Client: The site I want to bind poses an awkward chemical problem. A greasy loop, L75, L76 and P77, runs into Y78, and charge surrounds it: acids D72, D73, E79 and E16 on one hand, bases K19, R39 and K46 on the other. A binder has to cover the grease without leaving charges unpaired. The target is a nucleotidyltransferase domain-containing protein from Prevotella, possibly one domain of it.

Target sequence: MTKVITVNTIGLTDAEMLKLVSVLSSQPNIEKSIVYGARAKGTNKKFFDVVMTLVGSRLTRHDLNHAVMFIDDILLPYEFDLSLYSSLKNEILLEHIDRVGKLIYKA

My starting binder is an 83-residue helical minibinder.

Starting binder: SRAAIRRFTAEFERLVSKMSKKQREKAARLLAKLQPSWARILELARENPGAASRFLEKVARKLGLKSPEEREEFLERLRKAIQ

Consultant: One caution applies throughout: the structures and the binding effects are both a model's calculations, not measurements, so whether any of these designs really binds is unknown. Each variant is compared with the incumbent, the best design so far.

Client: Start with a double variant, K33->E with R40->I. What do the old residues do?

Consultant: K33, on helix 2, forms a salt bridge with the target's D73 and packs on L75. R40, on helix 3, pairs with E16, hydrogen-bonds to Y78 and packs on T13 and F47. With both replaced, predicted binding is weaker, and the incumbent stays. The model can't place either new side chain reliably. A likely factor is that E33 sets a negative charge near D73, though the pair doesn't separate the two mutations.

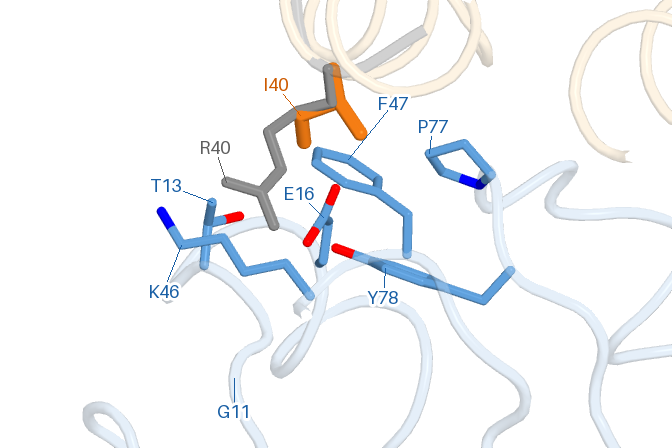
R40->I laid onto the earlier design's pose near target residues E16, F47, P77 and Y78, with the old side chain gray, the new one orange and the target's residues blue. Each close-up shows one of several predicted models, with close polar atoms joined by dashes; the text counts only contacts that most of the models share.

Client: Now F55->L on helix 4. F55 lies across the target's L75, L76 and P77. Does the ring matter?

Consultant: The prediction puts the two level, so the incumbent keeps F55. L55 still packs on L75 and P77 but no longer on L76, while the binder's R61 gains a salt bridge with D72. Leucine is also nonpolar, which probably explains why it is tolerated here.

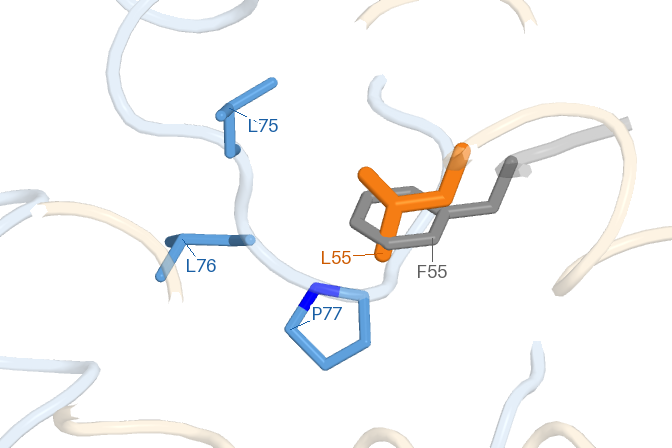
F55->L beside target residues L75, L76 and P77.

Client: Next, A27->G with K62->H. A27, on helix 2, has no steady contact with the target. K62, on helix 4, pairs with D72 and packs on L75.

Consultant: This variant comes out ahead in the prediction and becomes the incumbent, carrying G27 and H62. H62 swaps the salt bridge for a hydrogen bond to D72 and packs on D73 and L75. Nearby, K58 now reaches the backbone of L76 and R61 pairs with D72, though R40 no longer packs on F47. Histidine, both polar and aromatic, may suit a spot shared by acids and a leucine. G27 still touches nothing, and its share is unknown.

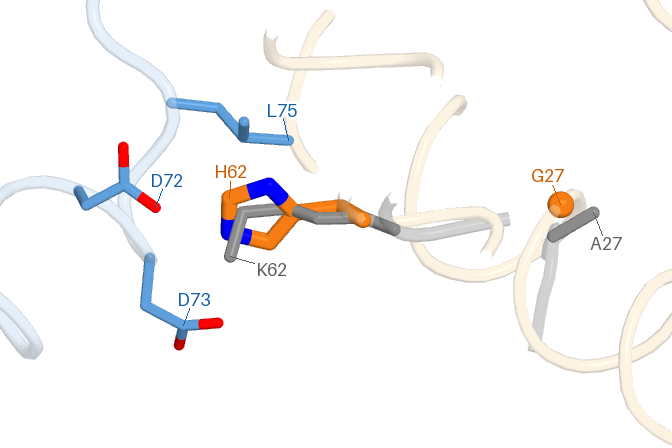
K62->H and A27->G, with target residues D72, D73 and L75.

Client: What about two arginines on helix 4, F55->R and K58->R? F55 covers L75, L76 and P77. K58 packs on D72 and L75 and hydrogen-bonds to the backbone of L76 and Y78.

Consultant: Predicted binding is far weaker, and the incumbent is unchanged. Neither arginine settles into a reliable position. My inference is that R55 puts a charge where the target offers mostly grease, but this variant alone can't clear R58 of blame.

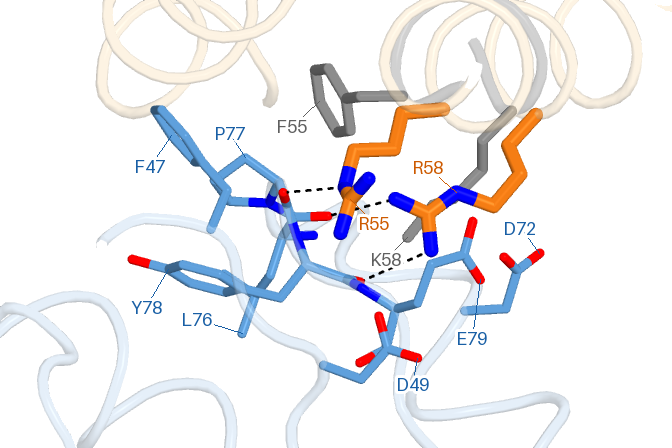
K58->R and F55->R near target residues D72, L76, P77 and E79.

Client: R2->E reverses a charge on helix 1, where R2 has no steady contact with the target. Can that matter from a distance?

Consultant: Not noticeably: the variant is predicted to bind about as well as the incumbent, which keeps R2. E2 touches nothing either. The binder's S37 picks up a hydrogen bond to the target's E16, with no visible link to the mutation. The lack of contact fits the lack of effect.

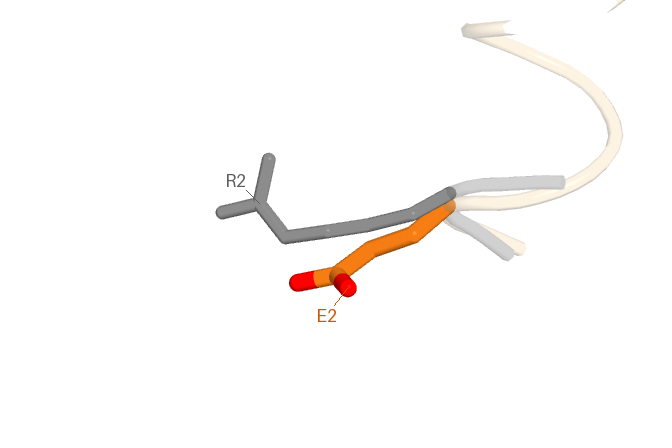
R2->E, with no target residue close enough to be drawn.

Client: L30->V trims a side chain on helix 2. L30 only grazes the target's L75.

Consultant: The smaller residue gives stronger predicted binding, and V30 joins the incumbent. It now packs properly on L75. Elsewhere S37 bonds to E16, R40 packs on P77, and H62 moves its hydrogen bond from D72 to D73. Valine's smaller size may fit better against L75, though the contacts don't prove that.

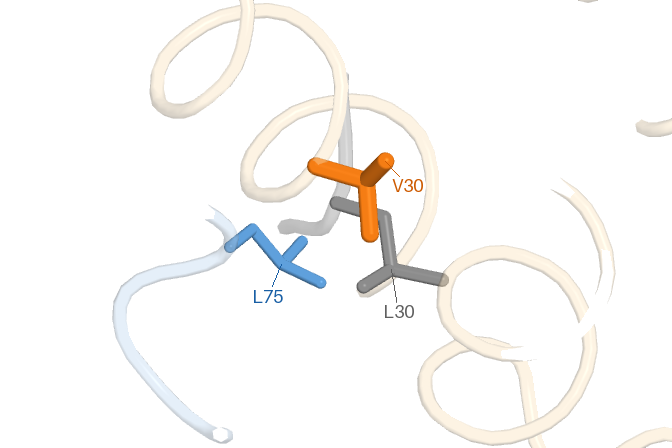
L30->V against target residue L75.

Client: Then K22->E with L44->M. K22, on helix 2, has no steady contact, and L44, on helix 3, packs on the target's F48.

Consultant: There is little to choose between this variant and the incumbent in the prediction, so neither mutation is kept. M44 holds F48 and adds P77. K58 gains a salt bridge with D72 but gives up its bond to the backbone of L76. Methionine is nonpolar like leucine, which may be why the exchange costs little. E22 still touches nothing.

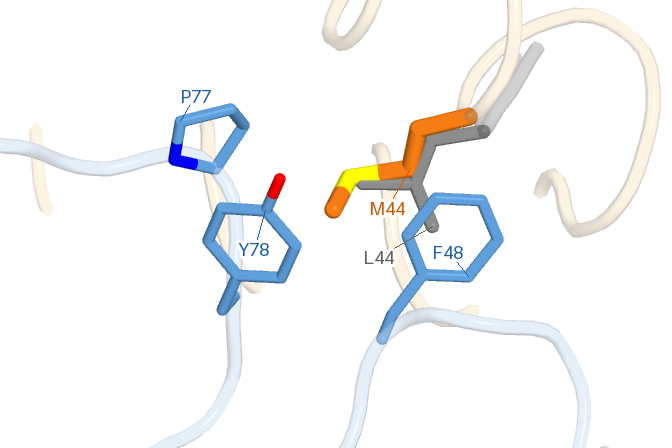
L44->M near target residues F48, P77 and Y78.

Client: Two alanines next: K26->A on helix 2, where K26 has no steady contact, and N48->A in the loop after helix 3, where N48 packs on the target's F48.

Consultant: Paired, they come out ahead in the prediction, and the incumbent now carries A26 and A48. A48 packs on the target's F47 instead. R40 gains hydrogen bonds to the backbone of K46 and P77, and the binder's E43 pairs with K46. On the debit side, L44 leaves F48 and H62 loses its bond to D73. A small nonpolar residue may sit more easily beside phenylalanine than polar asparagine does, but A26 could also contribute.

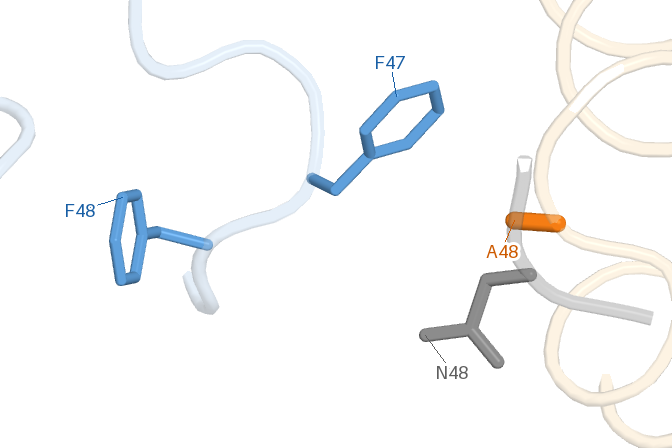
N48->A near target residues F47 and F48.

Client: Could tyrosines serve on helix 4? I mean R54->Y and F55->Y. R54 pairs with the target's E79, and F55 packs on L75, L76 and P77.

Consultant: This variant falls behind in the prediction, and the incumbent stands. Y55 keeps all of F55's packing and even adds a hydrogen bond to the backbone of L75. Y54 packs on E79 but can't replace the salt bridge. R40 now pairs with D49, while the links from R40 and E43 to K46 disappear. Losing the charge pair with E79 is a plausible cost, though the two tyrosines weren't tested apart.

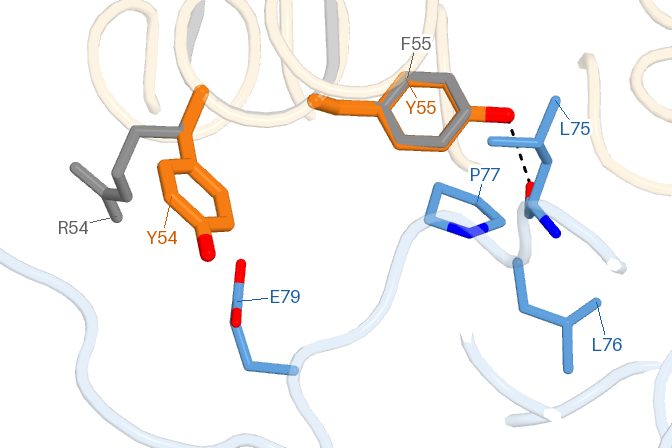
F55->Y and R54->Y, with the old binder laid onto the new pose, near target residues L75, L76, P77 and E79.

Client: Take A48->K with K58->A, which moves a positive charge from helix 4 to the loop. A48 packs on the target's F47. K58 packs on D72 and L75 and bonds to the backbone of L76.

Consultant: The model expects much weaker binding, so the incumbent keeps A48 and K58. It finds no trustworthy placement for either new residue. A58 is too short and uncharged to answer D72, which probably hurts, but K48 may be just as much to blame.

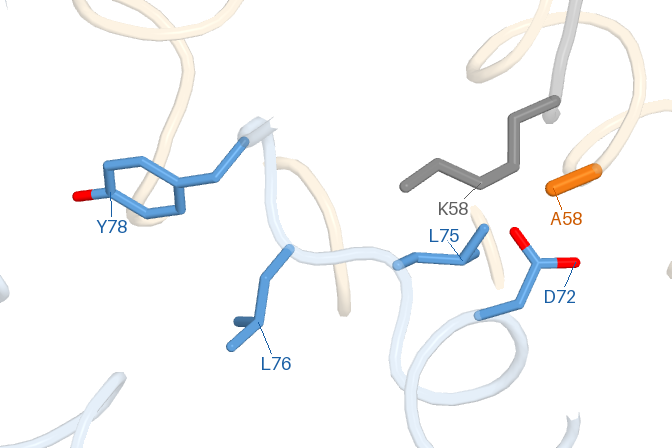
K58->A near target residues D72, L75, L76 and Y78.

Client: And K33->I with F55->V? K33 pairs with D73, packs on L75 and makes a backbone hydrogen bond to K19. F55 still covers L75, L76 and P77.

Consultant: Predicted binding drops sharply, and nothing is carried forward. Both new side chains are left without a dependable position. I33 has no charge to offer D73, a likely loss. V55 is also smaller than the phenylalanine it replaces, and the pair can't apportion the damage.

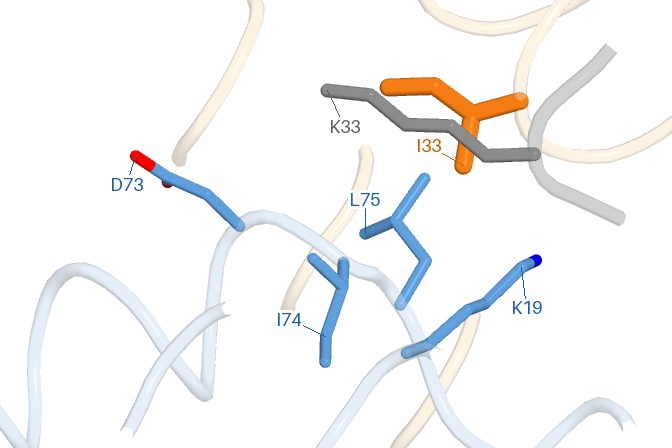
K33->I near target residues K19, D73, I74 and L75.

Client: Next comes E47->Y with R54->M. E47, on helix 3, pairs with the target's K46 and packs on its F47. R54 pairs with E79.

Consultant: Weaker predicted binding again leaves the incumbent in place. Y47 has no steady contact, and M54 packs on E79 without pairing with it. E43 also loses K46 and F47, and R40 loses the backbone of K46. Both mutations remove a charge that faced its opposite, which fits the result without dividing the cost.

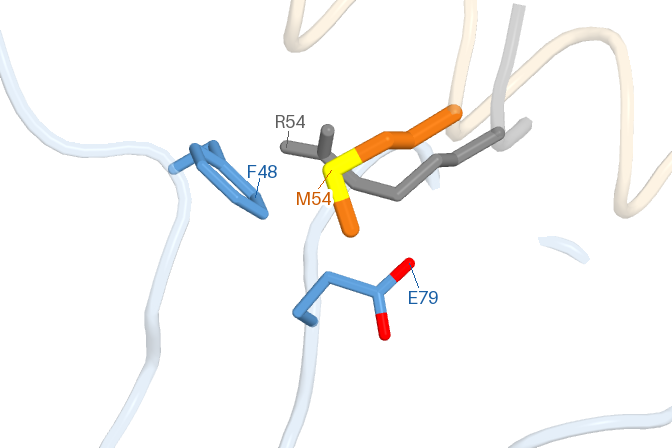
R54->M near target residues F48 and E79.

Client: Now E43->Y with K58->R. E43, on helix 3, pairs with K46 and packs on K46 and F47. K58 packs on D72 and L75 and bonds to the backbone of L76.

Consultant: Here the variant comes out ahead in the prediction, and Y43 and R58 enter the incumbent. R58 forms a salt bridge with D72 and bonds to the backbone of L76 and Y78. R40 pairs with D49, and P36 packs on K19. Yet Y43 has no steady contact, and the salt bridges from E43 and E47 to K46 are gone. Arginine's charge and several hydrogen-bonding groups probably suit this spot, but Y43's part can't be read from the contacts.

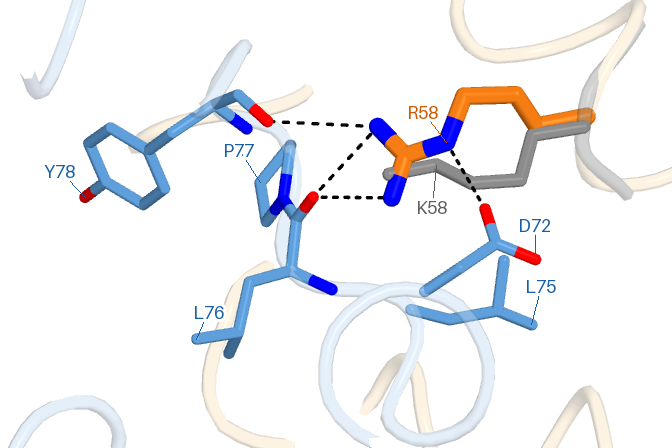
K58->R near target residues D72, L75, L76, P77 and Y78.

Client: L44->R with R54->M shifts a charge from helix 4 to helix 3. L44 now only skims P77, while R54 pairs with E79.

Consultant: This one is predicted to bind far less well, and the incumbent keeps both old residues. The model isn't sure where R44 or M54 goes. M54 can't pair with E79, a probable weakness, but R44 may carry much of the cost.

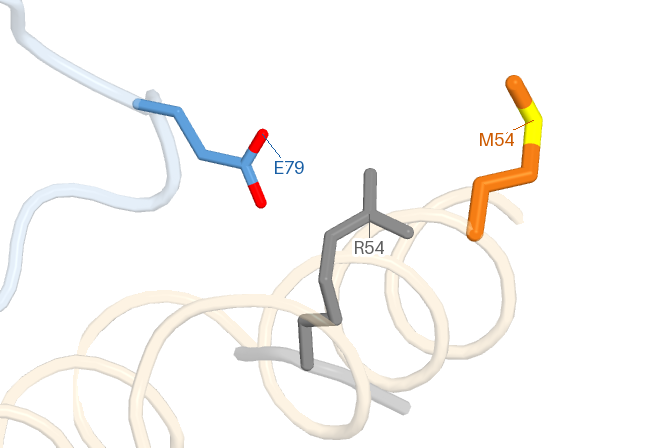
R54->M laid onto the earlier design's pose near target residue E79.

Client: V30->Y with R54->K keeps the charge at 54. V30 packs on L75, and R54 pairs with E79.

Consultant: Even so, the variant lands far behind in the prediction and is dropped. Neither new side chain has a reliable pose. Since lysine keeps the positive charge, the much larger Y30 is a reasonable suspect against L75, but no variant isolates it.

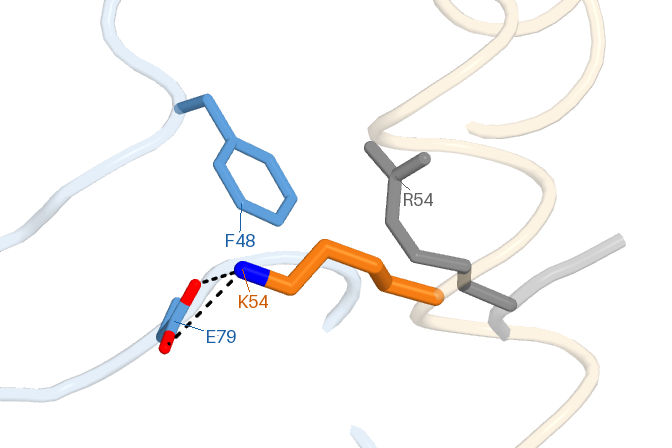
R54->K near target residues F48 and E79.

Client: R40->K also keeps its charge, here joined by H62->F. R40 pairs with D49, bonds to the backbone of P77 and packs on P77 and Y78, despite lying close to the target's R39. H62 bonds to D72 and packs on D73 and L75.

Consultant: Predicted binding is much weaker, so R40 and H62 remain. K40 still packs on P77 and Y78 but loses D49 and the backbone of P77. F62 keeps its packing without any hydrogen bond to D72. The salt bridges from K33 to D73 and from R58 to D72 vanish too. Phenylalanine's lack of a polar group near D72 is one likely cause, and K40 may be another.

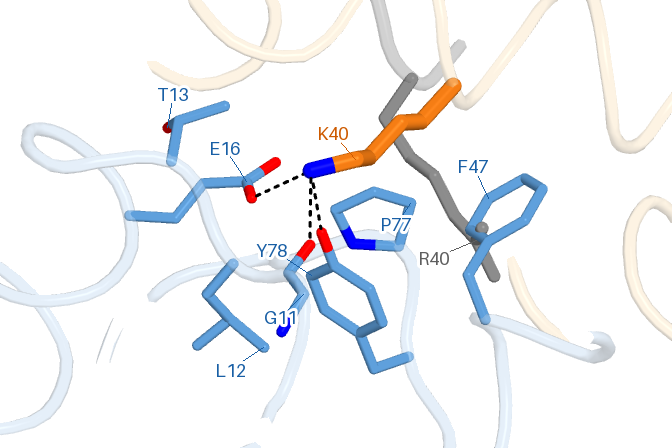
R40->K near target residues E16, F47, P77 and Y78.

Client: Would more grease on helix 3 help, with R40->M and L44->F? R40 has the same contacts as before, and L44 skims P77.

Consultant: The variant comes out behind in the prediction, and the incumbent holds. F44 packs on F48, P77 and Y78, and A51 reaches F48. M40 still packs on P77 and Y78 but can't pair with D49. That lost charge pair may outweigh the added packing.

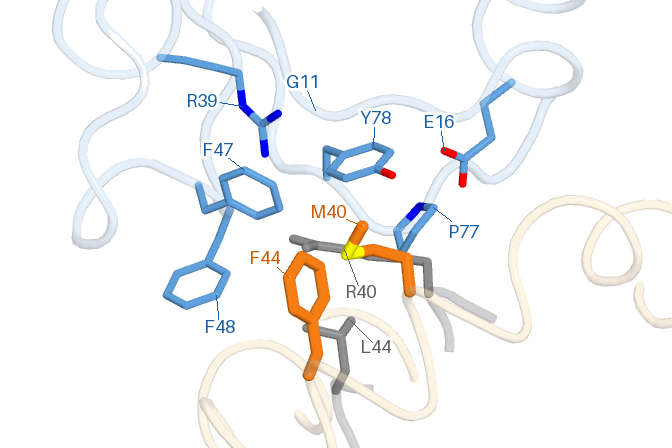
R40->M and L44->F near target residues R39, F48, P77 and Y78.

Client: And K33->Y with R40->I? K33 pairs with D73, packs on L75 and bonds to K19 through its backbone. R40 pairs with D49 and packs on P77 and Y78.

Consultant: Far weaker binding is predicted, and the incumbent is untouched. The model commits to no position for either residue. Two positive charges that faced acids are gone, which likely matters, though their shares can't be split.

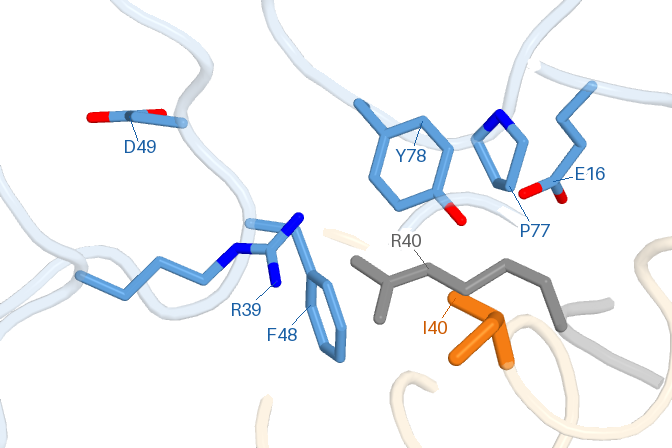
R40->I near target residues R39, D49, P77 and Y78.

Client: With every variant covered, which design is best overall?

Consultant: The incumbent that took in E43->Y and K58->R. It also carries K26->A, A27->G, L30->V, N48->A and K62->H, and its predicted binding is far stronger than the starting binder's.

Best design: SRAAIRRFTAEFERLVSKMSKKQREAGARVLAKLQPSWARILYLAREAPGAASRFLERVARHLGLKSPEEREEFLERLRKAIQ

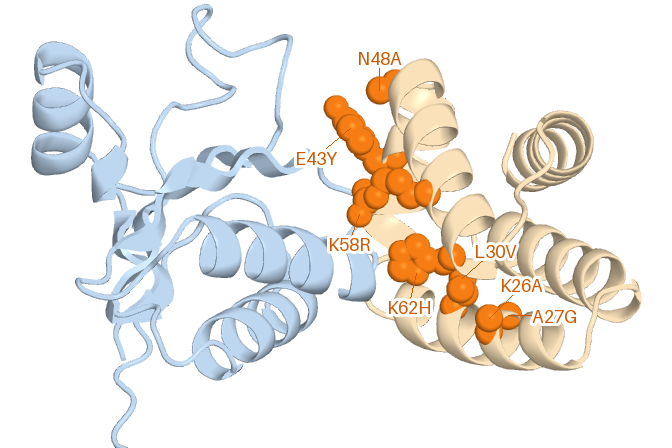
The whole final complex, with the target pale blue, the binder pale orange and the side chains that differ from the start shown as orange spheres.

Client: So what does this target want from a binder?

Consultant: The predictions favor a nonpolar center ringed by well-placed positive charges. At binder position 55, keep a nonpolar side chain over the target's L75, L76 and P77: phenylalanine and leucine come out level, while the variants with arginine or valine there fare far worse, always with a second mutation. At 30, favor a small nonpolar residue such as valine against L75, and be wary of tyrosine.

Around that center, favor lysine at 33 for D73 and arginine at 54 for E79. At 40, arginine can pair with D49 and still pack on P77 and Y78. No replacement at these three positions improves the prediction, but each was tried only alongside another mutation. At 58, arginine looks good for D72 and the loop backbone, provided 55 stays nonpolar. At 62, histidine combines packing with a hydrogen bond to D72.

Near the target's F47 and F48, a small residue at 48 looks favorable. Position 44 tolerates methionine, while the variant with arginine there does far worse. Above all, avoid putting charge over the greasy loop or stripping positive charge from beside the acids. Added packing doesn't reliably make up for a lost charge pair.